Target, an Lrp/AsnC ligand binding domain-containing protein from a Paracoccaceae bacterium: MHCVFVQFRCTPGRTYEVATAIYDREIVSELFSTSGEWDLIAKVYVPDGADIGHYLSENLFDVPGISRTLTTMTFKAF

Starting antibody Fv, with heavy (HC) and light (LC) variable domains: VH: QVQLQQSRAELARPGASVKMSCKASGYTSNNPRIQWVKQRPGQALEWIGYILPEFGVSKNNQKFKDKATLTADKSSSTAYMQLSSLTSDDSAVYYCARNQPGDSYWGQGTTLTVSS VL: DIVLTQSPAILSVTPGDSVSLSCRASQSVRKHLHWYQQRSHESPRLLITYAAYSMSGIPSRFSGNGSGTDFTLNINSVETEDFGMYFCQQTLNRIATFGGGTKLEIK

Co-folded model of the target and the binder:
Amino acid sequence: MHCVFVQFRCTPGRTYEVATAIYDREIVSELFSTSGEWDLIAKVYVPDGADIGHYLSENLFDVPGISRTLTTMTFKAF
Amino acid sequence: QVQLQQSRAELARPGASVKMSCKASGYTSNNPRIQWVKQRPGQALEWIGYILPEFGVSKNNQKFKDKATLTADKSSSTAYMQLSSLTSDDSAVYYCARNQPGDSYWGQGTTLTVSS
Amino acid sequence: DIVLTQSPAILSVTPGDSVSLSCRASQSVRKHLHWYQQRSHESPRLLITYAAYSMSGIPSRFSGNGSGTDFTLNINSVETEDFGMYFCQQTLNRIATFGGGTKLEIK
Repeated sequence: MHCVFVQFRCTPGRTYEVATAIYDREIVSELFSTSGEWDLIAKVYVPDGADIGHYLSENLFDVPGISRTLTTMTFKAF
Repeated sequence: QVQLQQSRAELARPGASVKMSCKASGYTSNNPRIQWVKQRPGQALEWIGYILPEFGVSKNNQKFKDKATLTADKSSSTAYMQLSSLTSDDSAVYYCARNQPGDSYWGQGTTLTVSS
Repeated sequence: DIVLTQSPAILSVTPGDSVSLSCRASQSVRKHLHWYQQRSHESPRLLITYAAYSMSGIPSRFSGNGSGTDFTLNINSVETEDFGMYFCQQTLNRIATFGGGTKLEIK
């Protein structure tokens, strides 16, 4: 397992609803509200060697109220 | 490194209620999603349900809908499970857990004994 | 309700043997199937997630495969610390159930 970060843009007025649904997902370790262009950032676990795009789509991106996502890959924790 | 510390063993009479706790400690930015599991001696694990303390949302296995009530106190990072209308079938070890693919922590278990 | 049937119920082996544990679901759980180990007097420990992906720190002798309804946990060259109970769990639609377990014991 390794960690990636996913940022979410939510439909206006639905951020808390979306946050609840995202945090309910097993693969989400931490979730924060953020300022600026994005509304939420999640720390997400993905299996080593998995197709990350398909894995996230099946386990996370089906939540209603998400308008955009940005996935940031990580390589090394310091 | 999250640790889950469960409350001490309970002895109860049939018909009573008990409330057991699961305190999350260690460094976390949020109160973790907490699941509850029952295990009778020598038997399989049974999933009871979970709670999202940050949002006050819970979901129970239908088998436990009228037996177990899941609550939480965000300020103390503590999840609770109340078992009502106790019978001898409720005698078991009860675990709380944070289970995720990248990070899995289990409490030490709370033993409940229901006897006349 | 999704029922998980584990077989065999008891598996008696000598250290060094390789074994396979079976978990069969009553309906498809796709890849939402996880394997736990529970040694005597211990809390359960997650070994394999999403059918085939090992948790950090799990020895390479443990591997999982399967999808849909038929799943297998493989233990290559069983070591003395591996004896205990093994449970499968499904989490499709965020509702979980456990299988009945397989006891791995020394012959």

Numbering is sequential along each chain, and residues without an HC or LC label belong to the target. All structures and binding outcomes were computed, and none was measured.

The site ran from a helix bearing Tyr16, Ala19, Thr20, Tyr23, Asp24 and Arg25, through a loop at Glu26–Val28, into a strand at Ser29–Phe32. Beside it lay Met1, Tyr45 and a second helix bearing Tyr55, Glu58 and Asn59. Each mutant was built on and compared with the baseline, the best design up to that point.

Mutant HC N30M + HC Q100H + LC R94W behaved as a compromised binder in the prediction. HC Asn30 had hydrogen-bonded to the Leu31 backbone, and HC Gln100 to the backbone of Glu26 and Val28. Methionine made no steady contact, histidine lay against Ser29 and Tyr45 instead, and LC Trp94 touched Asp24 but not Arg25. The lost backbone bonds may have mattered, though no mutation was isolated.

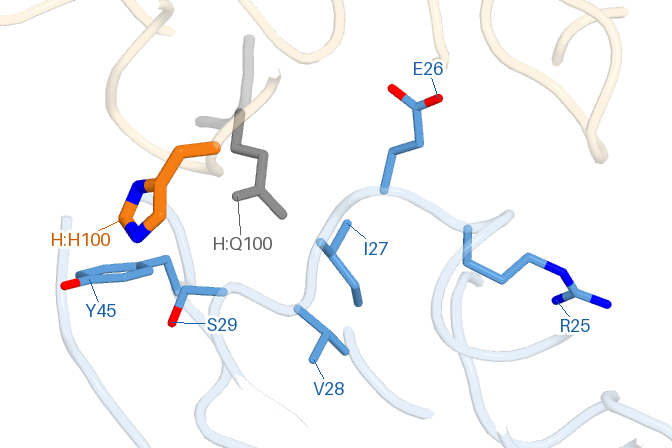
HC Q100H near Arg25–Ser29 and Tyr45, with the old side chain gray, the new one orange and target residues blue. Only one of the repeated predictions is pictured each time, with dashes for its possible hydrogen bonds; the text goes by what most predictions agree on, which may be fewer bonds.

HC D103L + LC Y50V was predicted to perform worse than the baseline. HC Asp103 had rested against Tyr45, while LC Tyr50 had packed against Tyr55 and hydrogen-bonded to Glu58. Both replacements only grazed the target, and the pose shifted. Valine presumably lacked the reach and hydroxyl of tyrosine.

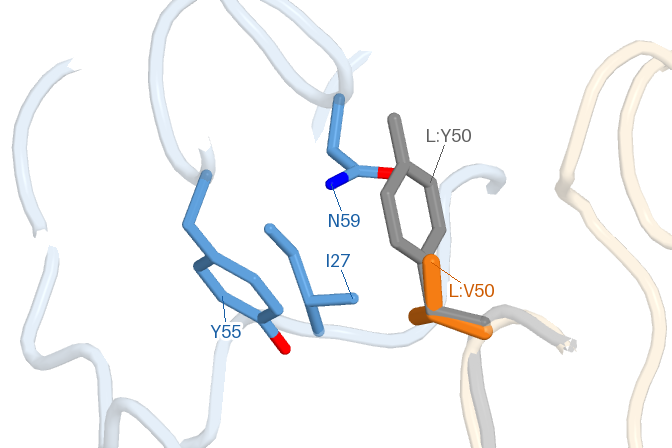
LC Y50V with Ile27, Tyr55 and Asn59, the old binder overlaid on the new pose.

With LC R94G, the modelled hold on the target was looser. The arginine had lain against Asp24 and Arg25, despite sharing the latter's charge. Glycine scarcely reached Asp24, and the binder shifted, losing the contacts of HC Leu52 with Asp24 and HC Phe55 with Thr20. Here, lost packing apparently outweighed any relief of repulsion.

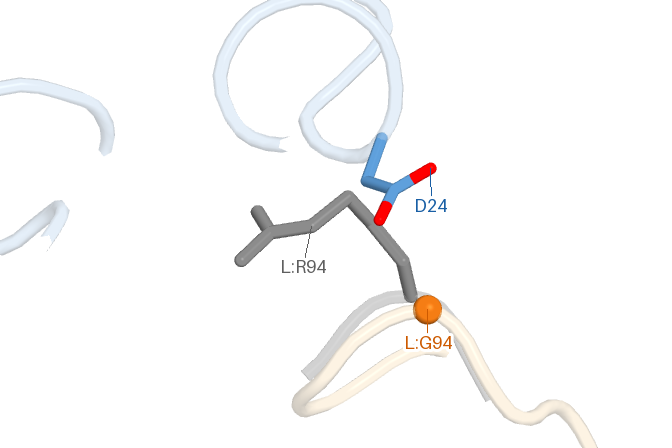
LC R94G with Asp24, the old binder overlaid on the new pose.

When HC Y50L + HC G102D was applied, predicted binding stayed about flat. Leucine gave up the hydrogen bond and most of the packing of HC Tyr50 with Asp24. HC Asp102 lay against Tyr45 and hydrogen-bonded to it, where glycine had hardly touched. Loss and gain may have cancelled, and the baseline was kept.

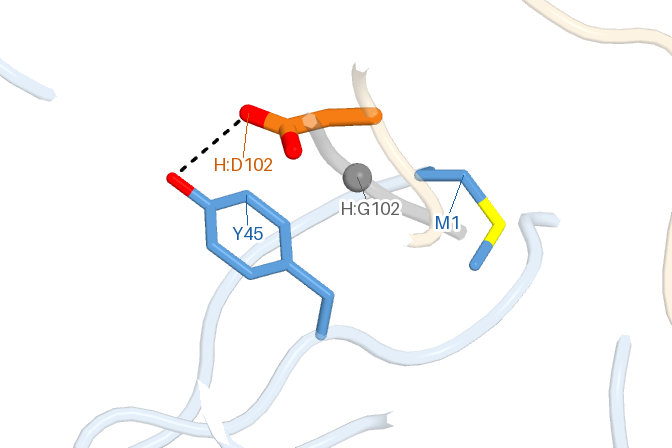
HC G102D with Met1 and Tyr45.

For HC F55H + LC Y50L, computed binding was far weaker than that of the baseline. HC Phe55 had covered Tyr16, Ala19, Thr20 and Tyr23, and LC Tyr50 had engaged Tyr55 and Glu58. The mutant could not be placed reliably, so its contacts were unknown. Changing large aromatic residues on both chains may have removed too much support.

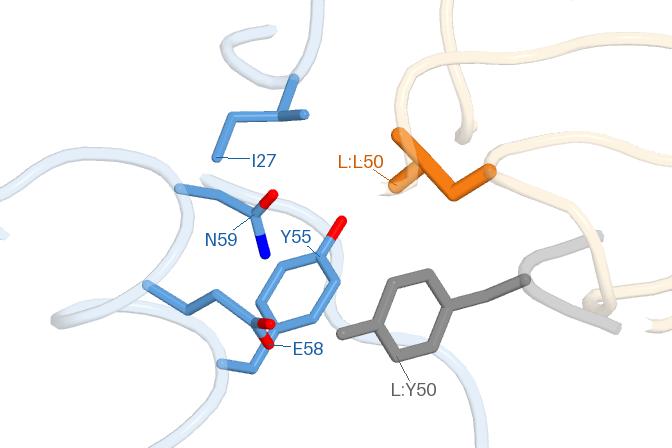
LC Y50L with Ile27, Tyr55, Glu58 and Asn59.

HC G102P produced tighter predicted binding and was carried forward. Glycine had only brushed Met1 and Tyr45, whereas the proline ring sat against Tyr45. HC Arg33 also gained a hydrogen bond to the Asp24 backbone. Proline suits aromatic neighbors and restricts the backbone, so it may have both added contact and stiffened CDR-H3.

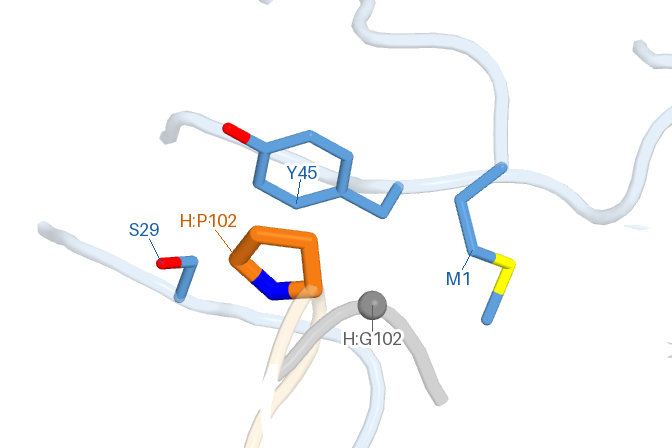
HC G102P with Met1, Ser29 and Tyr45.

Mutant HC S29E + LC R30N was modelled as roughly equivalent to the baseline and was not retained. HC Glu29 still touched Phe32 but lost the serine's hydrogen bond to Glu30, and LC Asn30 gave up the arginine's salt bridge to Glu58. Neither polar contact seemed essential in this pose.

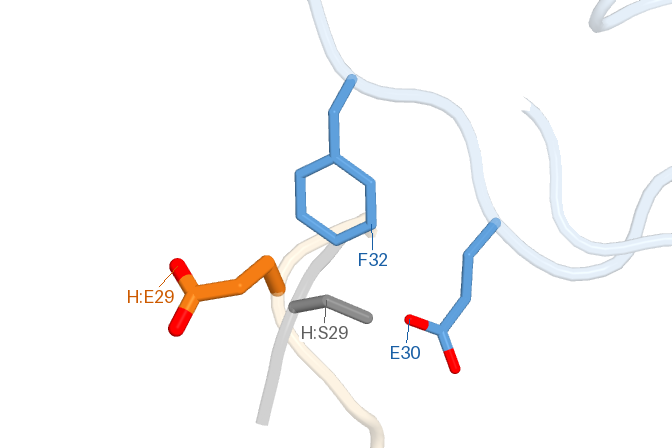
HC S29E with Glu30 and Phe32.

HC N31Q + LC K31N + LC R94G performed better in the prediction and became the baseline. HC Asn31 had bonded to Tyr23 through its own backbone, and the longer glutamine hydrogen-bonded to both Tyr23 and the Leu31 backbone. LC Asn31 packed against Glu58 and bonded to Asn59, where lysine had made no steady contact. LC Gly94 gave up a salt bridge to Asp24 but removed a positive charge beside Arg25. The pose shifted, bringing HC Arg33 and HC Gln35 to Glu26. Since LC R94G alone had been unfavorable, the gain probably depended on the other mutations or on the new background.

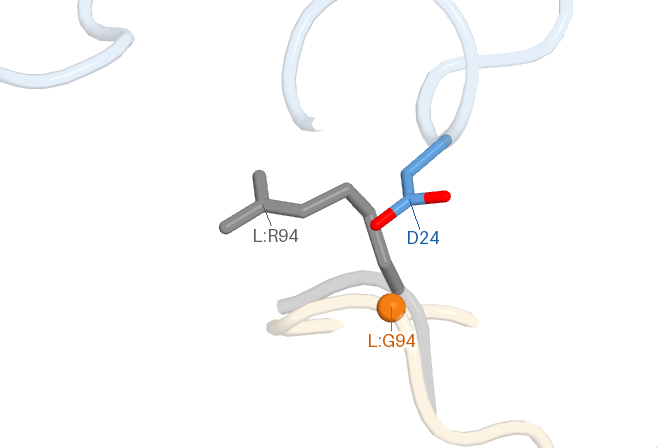
LC R94G with Asp24, the old binder overlaid on the new pose.

With HC D103G + LC H32F, the computed hold was firmer, and both mutations were kept. HC position 103 made no steady contact before or after. LC Phe32 lay against Arg25 as histidine had, and HC Pro101 gained contact with Val28. A phenyl ring can favor a neighboring cation, and removing an aspartate may have suited this acidic site, but the contacts did not separate these explanations.

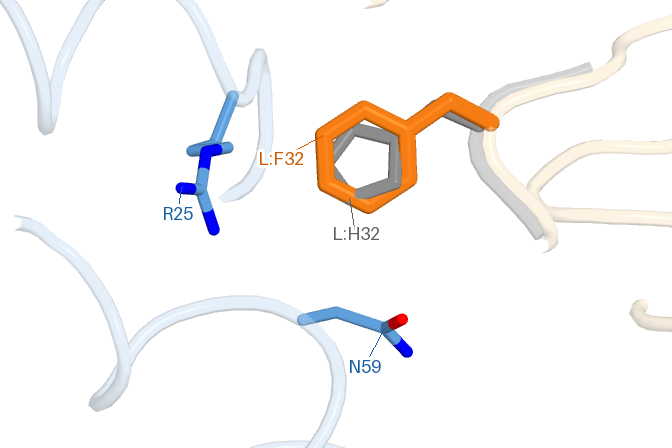
LC H32F with Arg25 and Asn59.

When HC S104N + LC F32K was applied, predicted binding fell sharply. Neither residue at HC position 104 made steady contact. LC Lys32 hydrogen-bonded to Asn59 and the Glu58 backbone, but replaced the ring against Arg25 with a like charge. Repulsion and lost packing were the likelier causes.

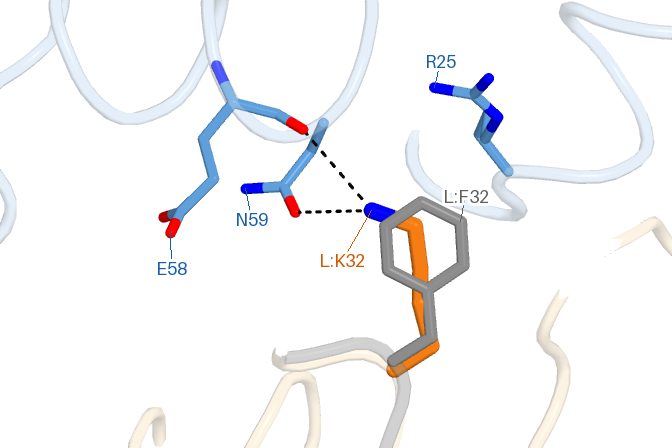
LC F32K with Arg25, Glu58 and Asn59.

For LC F32M + LC Y50E, modelled binding was weaker than that of the baseline. Methionine preserved contact with Arg25. LC Tyr50 had by now bonded to the Arg25 backbone and packed against Ile27 and Asn59, and glutamate traded all of this for packing and a hydrogen bond with Tyr55. An acid was probably a poor substitute for a ring beside hydrophobic Ile27.

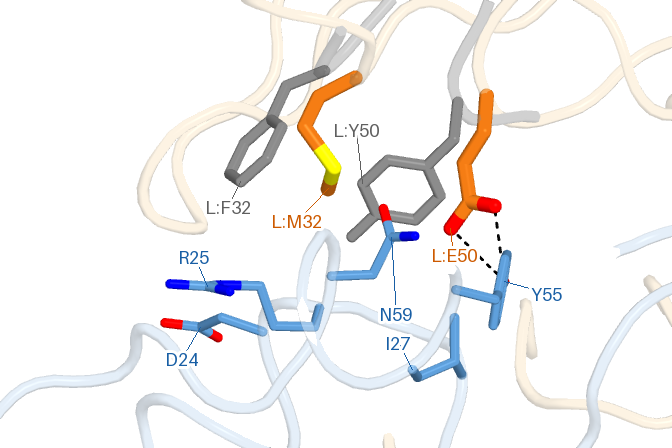
LC Y50E and LC F32M with Asp24, Arg25, Ile27, Tyr55 and Asn59.

HC R33A produced much weaker predicted binding. The arginine had lain against Tyr23 and formed salt bridges with Asp24 and Glu26, whereas alanine made no steady contact. HC Pro101 also lost Val28. The position evidently mattered, although truncation removed charge and bulk together.

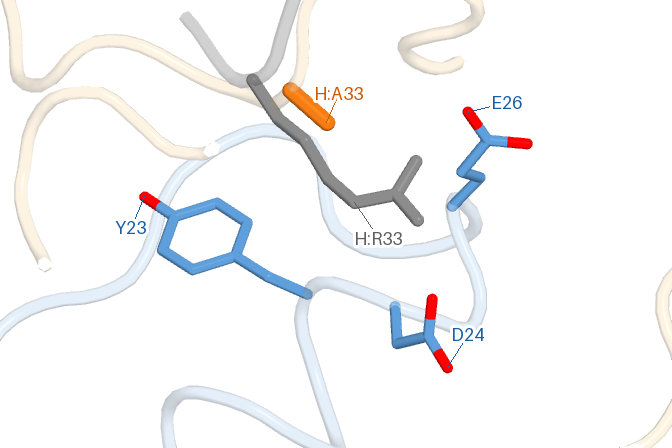
HC R33A with Tyr23, Asp24 and Glu26.

Mutant HC N99L behaved as a severely compromised binder in the prediction. Asparagine had packed against Glu26, which leucine hardly reached, and HC Pro101 lost Val28. A small polar amide may suit the acidic neighbor better, but with new contacts forming elsewhere, these changes did not fully explain the size of the drop.

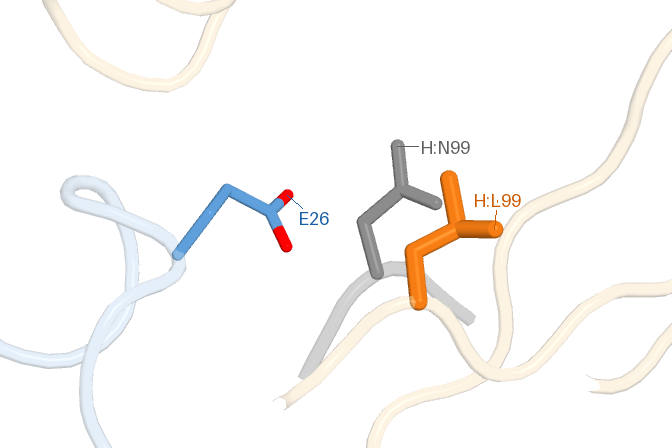
HC N99L with Glu26.

HC R33I was predicted to perform about on par with the baseline, which was kept. Isoleucine lost the salt bridges to Asp24 and Glu26 but packed against Glu26. HC Pro32 took up contact with Tyr23, and HC Asn99 hydrogen-bonded to Glu26. Set against the alanine result, this suggested that filling the space mattered and that the charge was replaceable.

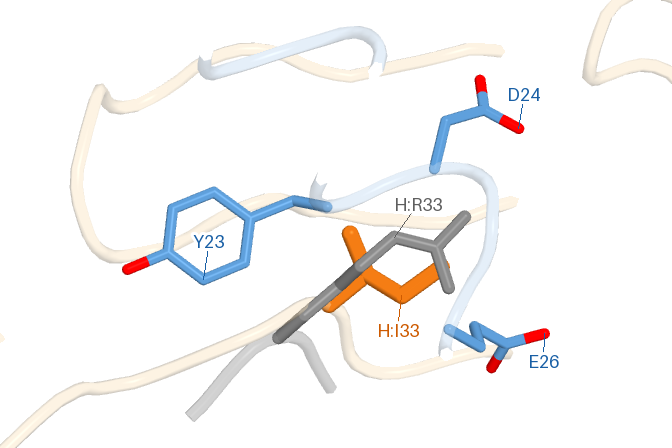
HC R33I with Tyr23, Asp24 and Glu26.

With HC F55W + LC F32V, the modelled hold was looser. Tryptophan kept Ala19 and Tyr23, lost Thr20, and reached Tyr16 and Leu31. Valine lost the contact with Arg25, and HC Asn99 left Glu26. The broader ring either fitted less well or failed to offset these losses.

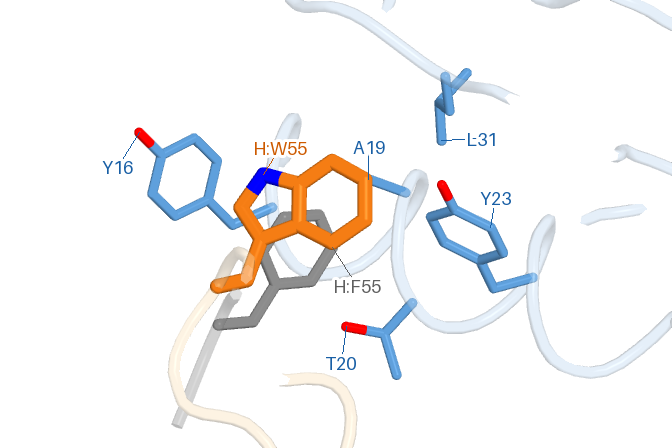
HC F55W with Tyr16, Ala19, Thr20, Tyr23 and Leu31.

When HC Y50L + HC F55Y + LC Y50E was applied, computed binding dropped steeply. HC Leu50 lost Asp24, and HC Tyr55 kept Tyr23 but not Ala19 or Thr20. LC Glu50 bonded to Tyr55 in place of the tyrosine's contacts with Arg25, Ile27 and Asn59. The salt bridges of HC Arg33 also disappeared. The losses were too widespread to assign to one mutation.

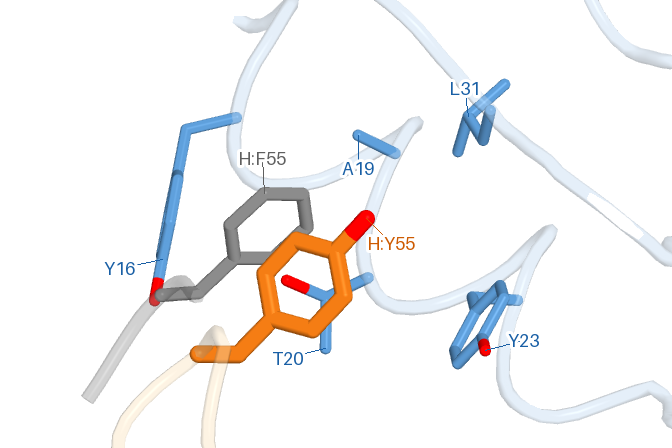
HC F55Y with Tyr16, Ala19, Thr20, Tyr23 and Leu31.

For HC F55D + LC F32H, predicted binding was far weaker than that of the baseline. Histidine still lay against Arg25, as in earlier baselines, but aspartate lost the contacts with Ala19, Thr20 and Tyr23. A short, charged side chain on this largely nonpolar helix face was the more probable cause.

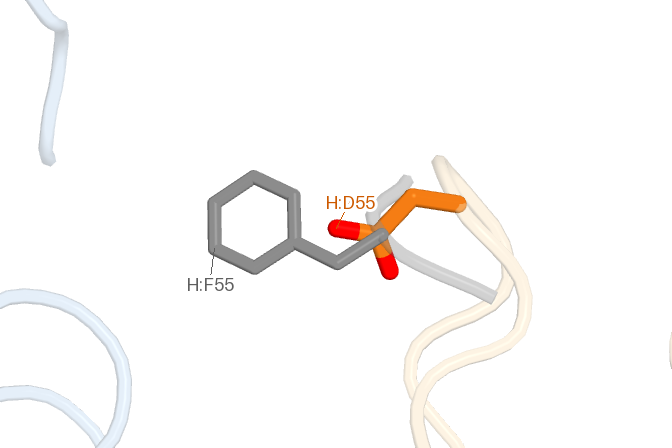
HC F55D, with the old binder overlaid on the new pose and no target residue close enough to be drawn.

The best design carried HC N31Q + HC G102P + HC D103G + LC K31N + LC H32F + LC R94G. It was predicted to bind far better than the starting Fv, with a confidently modelled interface.

Final sequence: VH: QVQLQQSRAELARPGASVKMSCKASGYTSNQPRIQWVKQRPGQALEWIGYILPEFGVSKNNQKFKDKATLTADKSSSTAYMQLSSLTSDDSAVYYCARNQPPGSYWGQGTTLTVSS VL: DIVLTQSPAILSVTPGDSVSLSCRASQSVRNFLHWYQQRSHESPRLLITYAAYSMSGIPSRFSGNGSGTDFTLNINSVETEDFGMYFCQQTLNGIATFGGGTKLEIK

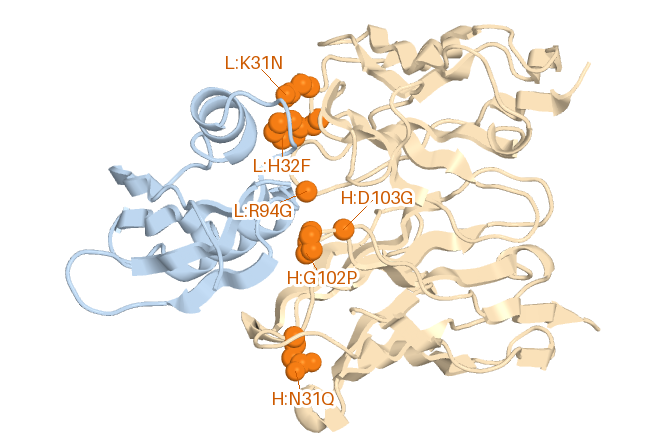
The final complex, with the target pale blue, the binder pale orange and side chains that differ from the start as orange spheres.

Overall, the predictions favored aromatic packing around a polar center at Asp24–Glu26. The preferred rings were HC Phe55 on Ala19, Thr20 and Tyr23, LC Tyr50 on Ile27 and Asn59, and LC Phe32 against Arg25, although these were varied only alongside other mutations. At the center, the models favored a substantial side chain at HC position 33, either arginine or isoleucine, and asparagine at HC position 99, with HC Tyr50 and HC Lys59 meeting Asp24. Proline at HC position 102, against Tyr45, was the only gain isolated to one mutation. Amides at position 31 of both chains accompanied a further gain, with LC Asn31 bonding to Glu58 and Asn59 in the final model.

The predictions argued against alanine at HC position 33 and leucine at HC position 99. With less certainty, they disfavored lysine at LC position 32 beside Arg25, and small or acidic replacements for HC Phe55 and LC Tyr50. Glycine at LC position 94 was unfavorable alone and was favored only as part of a combination.